User: This is a 78-residue minibinder designed against an SDR family NAD(P)-dependent oxidoreductase from an Elusimicrobiota bacterium. How does it sit?

Target: MKIENSVIAITGAGRGMGRAYASCFAKAGARLSLCARTAADLESAAQEAVKRSSLGRDAVLTQILDITDRQGAVQWIRETVRRFGRIDVLINNAGLLGARAPLYDYPEDVWKSVMDANVNGLFWVTKACLKETMLKQGSGLIVNISSGVGRVGKPNWGAYAASKFALEGINQVLANELREKGIISIAFNPEGTRTKMRADAYPQEDPETLKTPEQLAEVLAKFIPRLTINDSGKSFDYKDIQ

Starting design: MDEYRKILLEFLRKFVEENEKEKGDEFDEELFWKLFAEYKKASKKYSSEEMEDFEEFLEIYADQGNLKGIIRFYKNFL

The two are predicted to dock like this:
Amino acid sequence: MKIENSVIAITGAGRGMGRAYASCFAKAGARLSLCARTAADLESAAQEAVKRSSLGRDAVLTQILDITDRQGAVQWIRETVRRFGRIDVLINNAGLLGARAPLYDYPEDVWKSVMDANVNGLFWVTKACLKETMLKQGSGLIVNISSGVGRVGKPNWGAYAASKFALEGINQVLANELREKGIISIAFNPEGTRTKMRADAYPQEDPETLKTPEQLAEVLAKFIPRLTINDSGKSFDYKDIQ
Amino acid sequence: MDEYRKILLEFLRKFVEENEKEKGDEFDEELFWKLFAEYKKASKKYSSEEMEDFEEFLEIYADQGNLKGIIRFYKNFL
Repeated sequence: MKIENSVIAITGAGRGMGRAYASCFAKAGARLSLCARTAADLESAAQEAVKRSSLGRDAVLTQILDITDRQGAVQWIRETVRRFGRIDVLINNAGLLGARAPLYDYPEDVWKSVMDANVNGLFWVTKACLKETMLKQGSGLIVNISSGVGRVGKPNWGAYAASKFALEGINQVLANELREKGIISIAFNPEGTRTKMRADAYPQEDPETLKTPEQLAEVLAKFIPRLTINDSGKSFDYKDIQ
Repeated sequence: MDEYRKILLEFLRKFVEENEKEKGDEFDEELFWKLFAEYKKASKKYSSEEMEDFEEFLEIYADQGNLKGIIRFYKNFL
């Protein structure tokens, strides 16, 4: 598939990597459906995407949404399909880091919040996307933003690590169920990034040791068209896709 | 040992206090990175896995605009 004229839905699109994906895909000619919890961040990201887009403001839909709101997630996906007719790519980027604590002292309210956002919310959005459009299309790509701690647990990363392991499991389940329906699911570990503000805190660091969110987004945008059904279920690292 | 922790604690205290004063419950990303840079300069002679882990969490919180995560981290550090 190609990015130009595709419909791309992005969760957690107001900041960081999600915002960079939105900006990059807009420049590449995609129609975008963006959601985020923070209205100001989402509005700012949408304005940048519209500025970068040759298709104009009608190519960008926004929804202030906490993806743990199941009904809201369903309505966002329905509105995306109503506006653009389809969803070609879903990027599951929204998530919470949680607390830094050993599991035996991990705050239970934080555990619940992380699992709810990173696992249940991902599931609500993904299920809605499949049921409302991708299954009928017989096509689609789901990109699940993972982490190195989704493959190897680290001390003090508790709920986040558990949630990313669950994401990796969901990715495999989706791939094995949907392969014969023409729908691809992958996991993608973006690794660390270097913003301008972060760079100022590390003046001695070689700028080439850490990519920017914009560089990350460009790499992903070039990688997406190369994916085939044979890639479904795989978990990729940034370093391995160039 | 605890010298870099004292420096980190001062950074966290300054950030939390100034952020609350100027923006209340809204995350001030520019303030965070300004004070974080001062912290890195003050702590540059130290290096440990614990220090790197603390910094990784704080950087992720900042990238996500997660003020509540930073405040919780600070309170647990006290």

Expert: The binder's third helix lies across the target's loops, with F57, I60 and Y61 against target L97, and F57 and I60 also against target W157. Around this hydrophobic center, binder E29, D53, E56 and E59 form salt bridges with target R15, R100, K154 and R198, respectively. The second helix rests on target M197, R198, A201 and Y202.

All structures and binding outcomes here are predictions, with no measured affinities behind them.

User: Taking the binder swaps in turn, what does I60L/G65Q do?

Expert: Predicted binding is reduced, so the starting design remains the current lead. L60 keeps isoleucine's contacts with target L97 and W157, and Q65 adds a hydrogen bond to target R15. However, binder E29 loses its salt bridge to that arginine, and binder E59 lets go of target Y202. The new bond may come at the expense of existing ones.

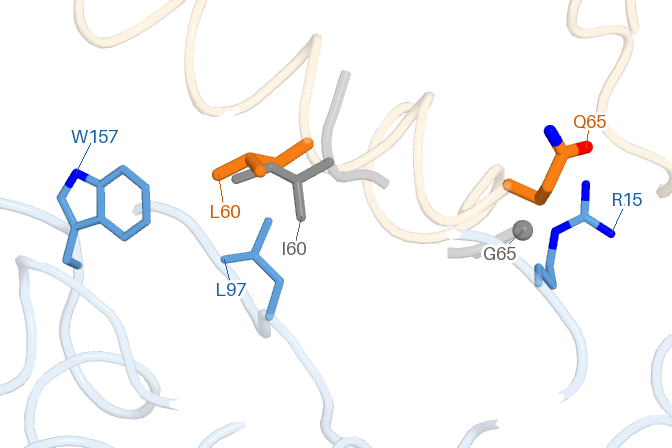
I60L/G65Q near target R15, L97 and W157, with old side chains gray, new ones orange and target residues blue. Each close-up shows one of several predicted models, with close polar atoms joined by dashes; the discussion ignores those that don't recur across predictions.

User: What about F57M/N76Q/F77L, in helices 3 and 4?

Expert: This variant comes out ahead in the prediction and becomes the current lead. Flexible M57 keeps the ring's contacts with target L97, R100 and W157 and adds N156. The longer Q76 gains a hydrogen bond to the target's R100 backbone, while position 77 stays off the interface. The pose shifts: binder I60 reaches target Y160 and D63 reaches G16 and M17, while W33 leaves target M197 and R198. No single swap can take the credit.

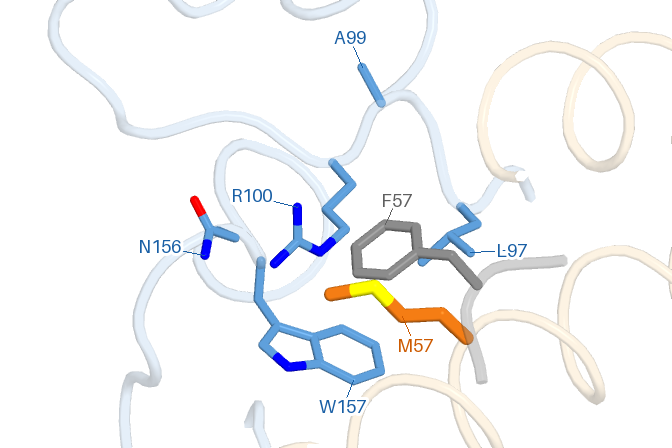
F57M among target L97, A99, R100, N156 and W157.

User: And F27V/D53E/Q64N?

Expert: It ranks far lower, with no reliable binding pose. In the current lead, Q64 hydrogen-bonds to the target backbone at G95 and L97, D53 pairs with target K154, and loop residue F27 only grazes target R15. Shortening one polar side chain and lengthening another could misplace both.

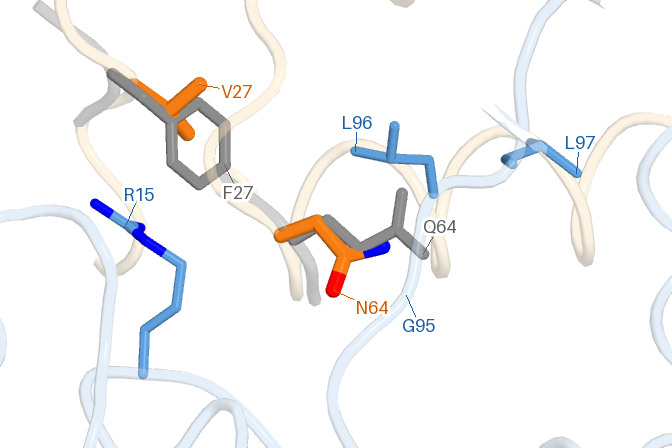
Q64N and F27V laid onto the earlier design's pose, near target R15, G95, L96 and L97.

User: How does K40R/Q64E fare?

Expert: The calculation favors it, and both swaps enter the current lead. K40 in helix 2 has no steady contact at this stage, whereas R40 hydrogen-bonds to the target's T195 backbone, despite the like charge of target R198 nearby. E64 has glutamine's length and keeps its contacts with target L96 and the L97 backbone, though it loses the bond to G95. Arginine's reach may help, but neither swap is tested alone.

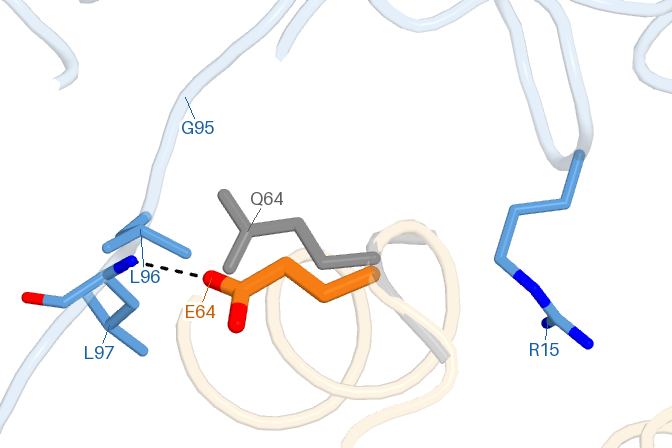
Q64E beside target R15, G95, L96 and L97.

User: What happens with E55L/I60A, both in helix 3?

Expert: Predicted binding is sharply reduced, and no pose is dependable. E55 only brushes target T195, but I60 nestles against target L97, W157, Y160 and E191. Alanine is probably too small to fill that space.

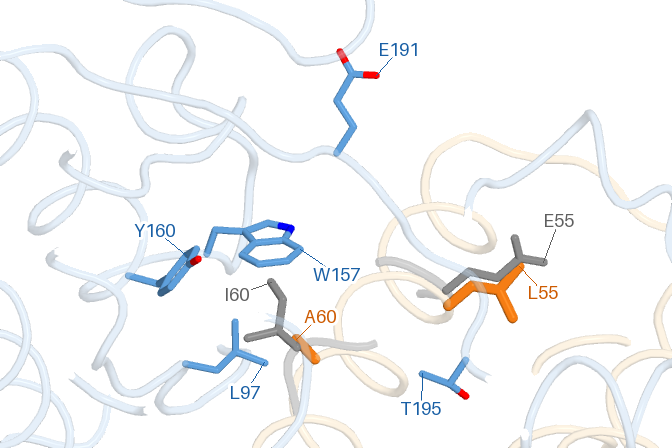
I60A and E55L with target L97, W157, Y160, E191 and T195.

User: And E55I/E59A/D63G, along the same helix?

Expert: It falls far behind in the prediction. I55 gains packing on target T195, but A59 and G63 largely give up the contacts their predecessors make with target R194 and G16. The pose shifts, bringing binder K41 to target P203. Removing three acids near target arginines may be costly, and glycine can weaken a helix.

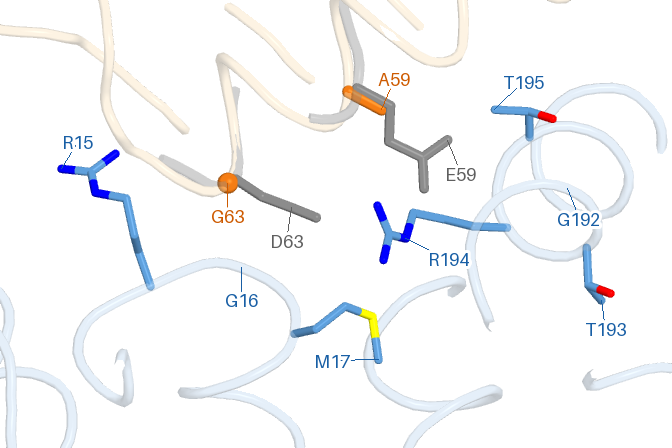
E59A and D63G near target R15, G16, M17 and the G192–T195 stretch.

User: What does F27Y/E29L do?

Expert: The calculation strongly disfavors it. Y27, like phenylalanine, scarcely meets target R15. L29 cannot form glutamate's salt bridge with that arginine and has no steady contact, making the lost charge pair the likelier cause.

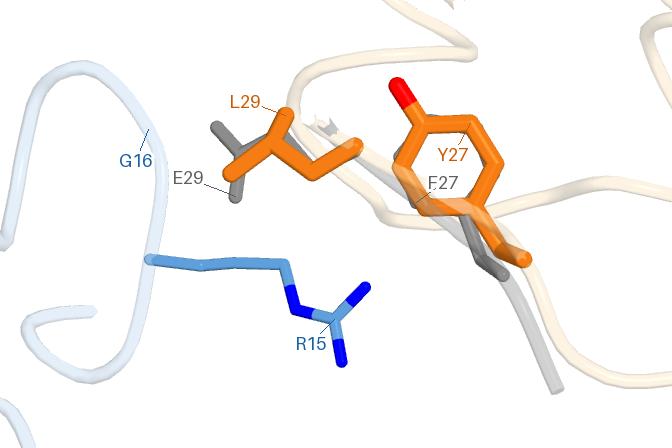
E29L and F27Y beside target R15 and G16.

User: How about the charge reversals K44D/E59K?

Expert: They rank much lower. Loop residue K44 lies against target E208, a contact that the short, acidic D44 loses. K59 trades glutamate's packing on target R194 for a salt bridge with E191, and the pose shifts. The original charges seem better matched to their neighbors, despite that new bridge.

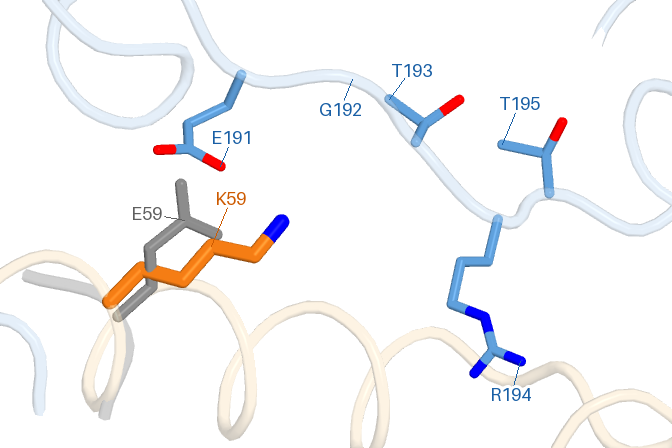
E59K near target E191, G192, T193, R194 and T195.

User: What comes of R5E/R40K/Y61W?

Expert: This variant comes out far behind in the prediction. Position 5 in helix 1 is off the interface either way. W61 keeps tyrosine's contacts with target L97 and the G98 backbone and adds A99, while binder D53 meets target W157 in a shifted pose. K40, though, loses arginine's bond to the target's T195 backbone. That loss or the bulkier ring could be responsible.

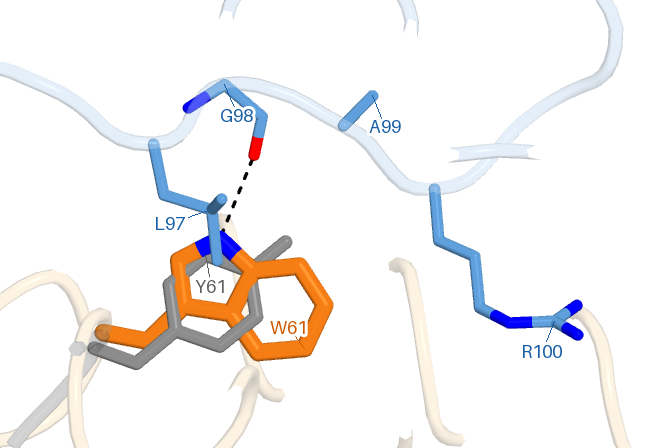
Y61W beside target L97, G98, A99 and R100.

User: And D53E/E64R?

Expert: Predicted binding is greatly reduced, with no convincing pose. Arginine brings bulk and opposite charge to where E64 fits against target L96 and the L97 backbone. D53E again lengthens the partner of target K154. Both variants containing it lose their pose, but both also change position 64, so its own effect is unclear.

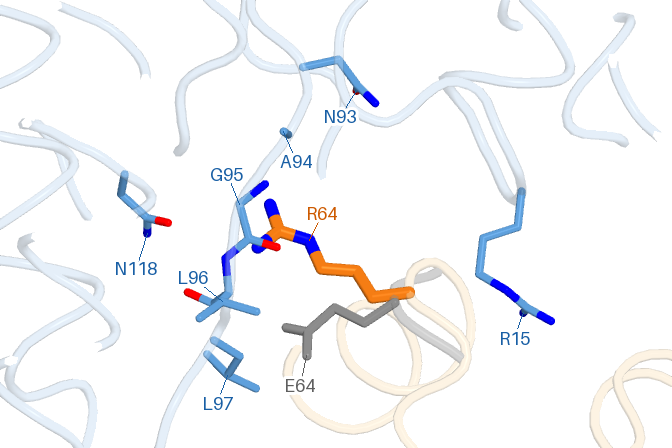
E64R laid onto the earlier design's pose, near target R15, N93–L97 and N118.

User: What about I60M/E64Q?

Expert: It is heavily disfavored by the calculation and yields no trustworthy pose. Glutamine at 64 bonds to the target backbone in an earlier lead, so suspicion falls more on M60. Branched isoleucine may fit among target L97, W157 and Y160 in a way that flexible methionine does not.

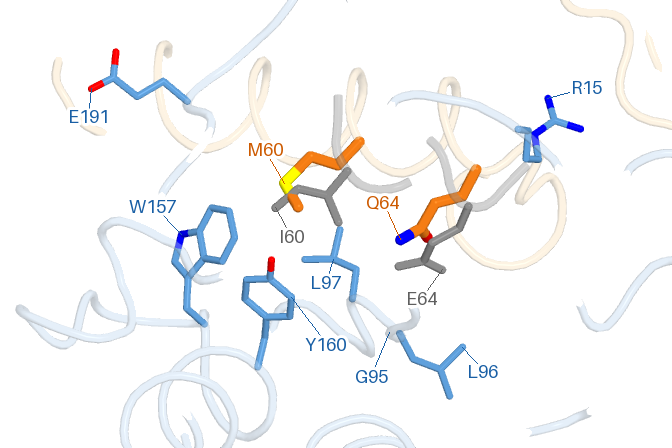
I60M/E64Q with target R15, G95, L96, L97, W157, Y160 and E191.

User: How does R40G/Y61R do?

Expert: It ranks far below the current lead. G40 has no side chain to reach the target's T195 backbone. R61 still touches target L97 but loses tyrosine's bond to the G98 backbone, and binder Q76 loses its bond to the target's R100 backbone. These lost anchors plausibly explain the drop.

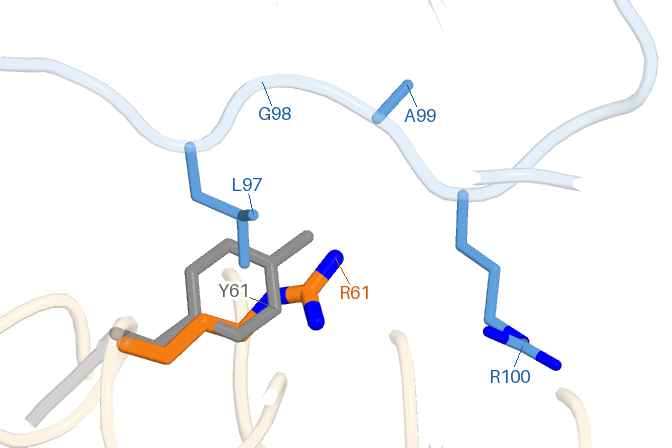
Y61R beside target L97, G98, A99 and R100.

User: And M51Q/E56Y, in helix 3?

Expert: Predicted binding is reduced. Position 51 has no steady contact before or after. Y56 stays on target W157, adds G192 and hydrogen-bonds to S147, but gives up glutamate's salt bridge to target K196. The charge may be worth more here than the ring's extra contacts.

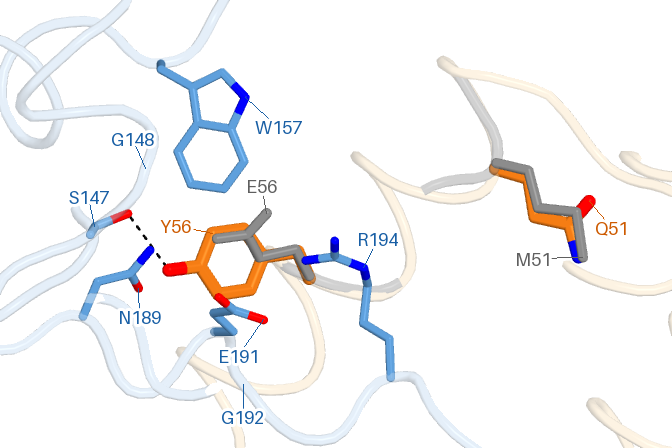
E56Y and M51Q with target S147, G148, W157, N189, E191, G192 and R194.

User: What does R40K/K44L/E59L give?

Expert: It lands far behind in the prediction, without a credible pose. The swaps alter the residues that meet the target's T195 backbone, E208 and R194, all in one region. Leucines offer no charge to that polar surface, and lysine at 40 has no steady contact in the earlier R5E/R40K/Y61W variant.

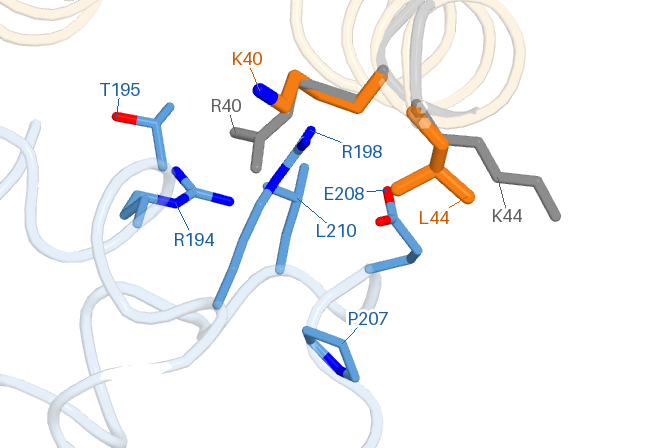
R40K and K44L laid onto the earlier design's pose, near target R194, T195, R198, P207, E208 and L210.

User: What about E29W/F73E?

Expert: The calculation disfavors it by a wide margin and finds no reliable pose. Tryptophan cannot replace E29's salt bridge to target R15, which echoes E29L. In helix 4, F73E removes a ring that rests on target R100. Either loss could matter.

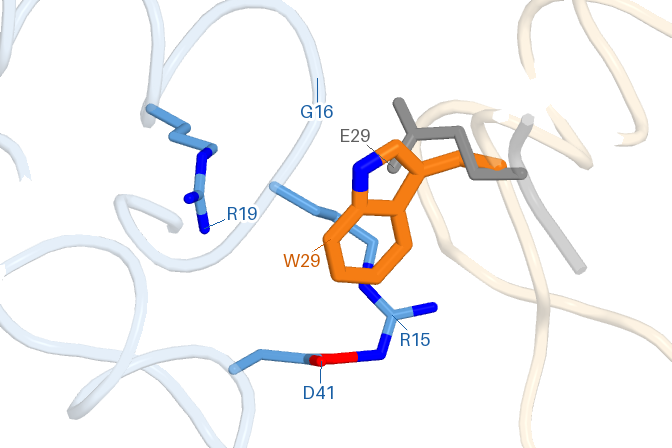
E29W near target R15, G16, R19 and D41.

User: And D2E/E22S?

Expert: Predicted binding is improved, and this becomes the current lead. Neither position 2, near the N-terminus, nor position 22 in helix 1 steadily touches the target before or after. Binder M51 newly rests on target R194, but the contacts do not explain how these swaps help.

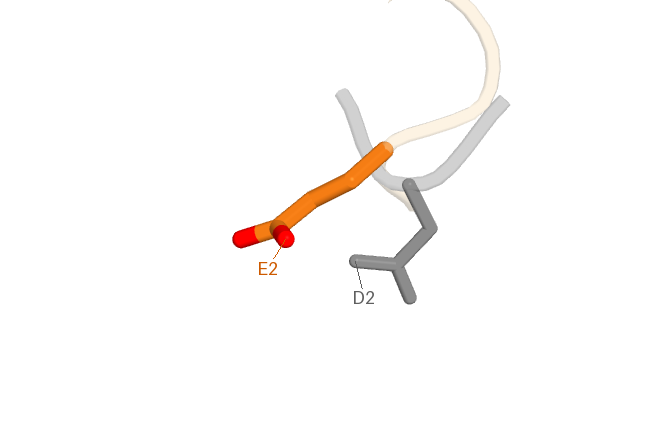
D2E, with no target residue close enough to be drawn.

User: Which design is best overall?

Expert: That last variant, which carries D2E/E22S/K40R/F57M/Q64E/N76Q/F77L. It ranks far above the starting design, and its interface is predicted with confidence.

Final design: MEEYRKILLEFLRKFVEENEKSKGDEFDEELFWKLFAEYRKASKKYSSEEMEDFEEMLEIYADEGNLKGIIRFYKQLL

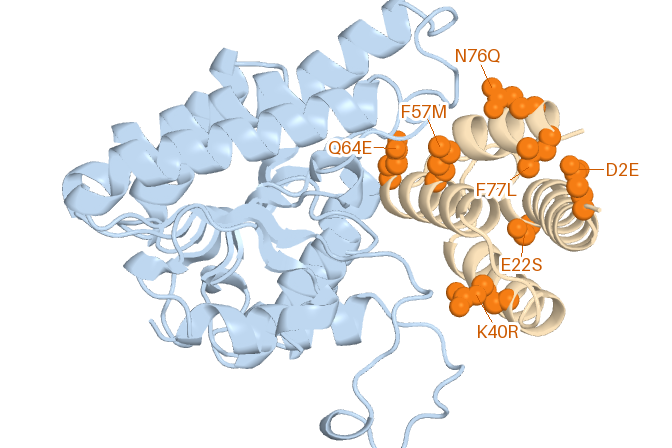
The final complex, with the target pale blue, the binder pale orange and side chains that differ from the start as orange spheres.

User: So what does this target want from a binder?

Expert: The predictions favor a hydrophobic center on helix 3, though the grouped swaps make each position's role an inference. Binder M57 and I60 cover target L97 and W157, with I60 also reaching Y160. Y61 combines packing on target L97 with a bond to the G98 backbone. From helix 4, F73 and Q76 hold target R100 through ring packing and a backbone hydrogen bond.

Around that center, the predictions favor matched charges and polar side chains of suitable reach. In the final model, binder E29, D53 and E55 pair with target R15, K154 and R194, and binder K44 with target E208. Binder R40 and E59 hydrogen-bond to target T193, D63 and E64 bond to the target backbone at M17 and L97, and E56 lies against target W157.

The predictions argue against replacing I60, even with similar residues, giving up R40 or Y61, and exchanging the interface acids for hydrophobic or basic side chains. An added contact is no guarantee of better predicted binding, especially when an existing salt bridge or backbone bond is lost.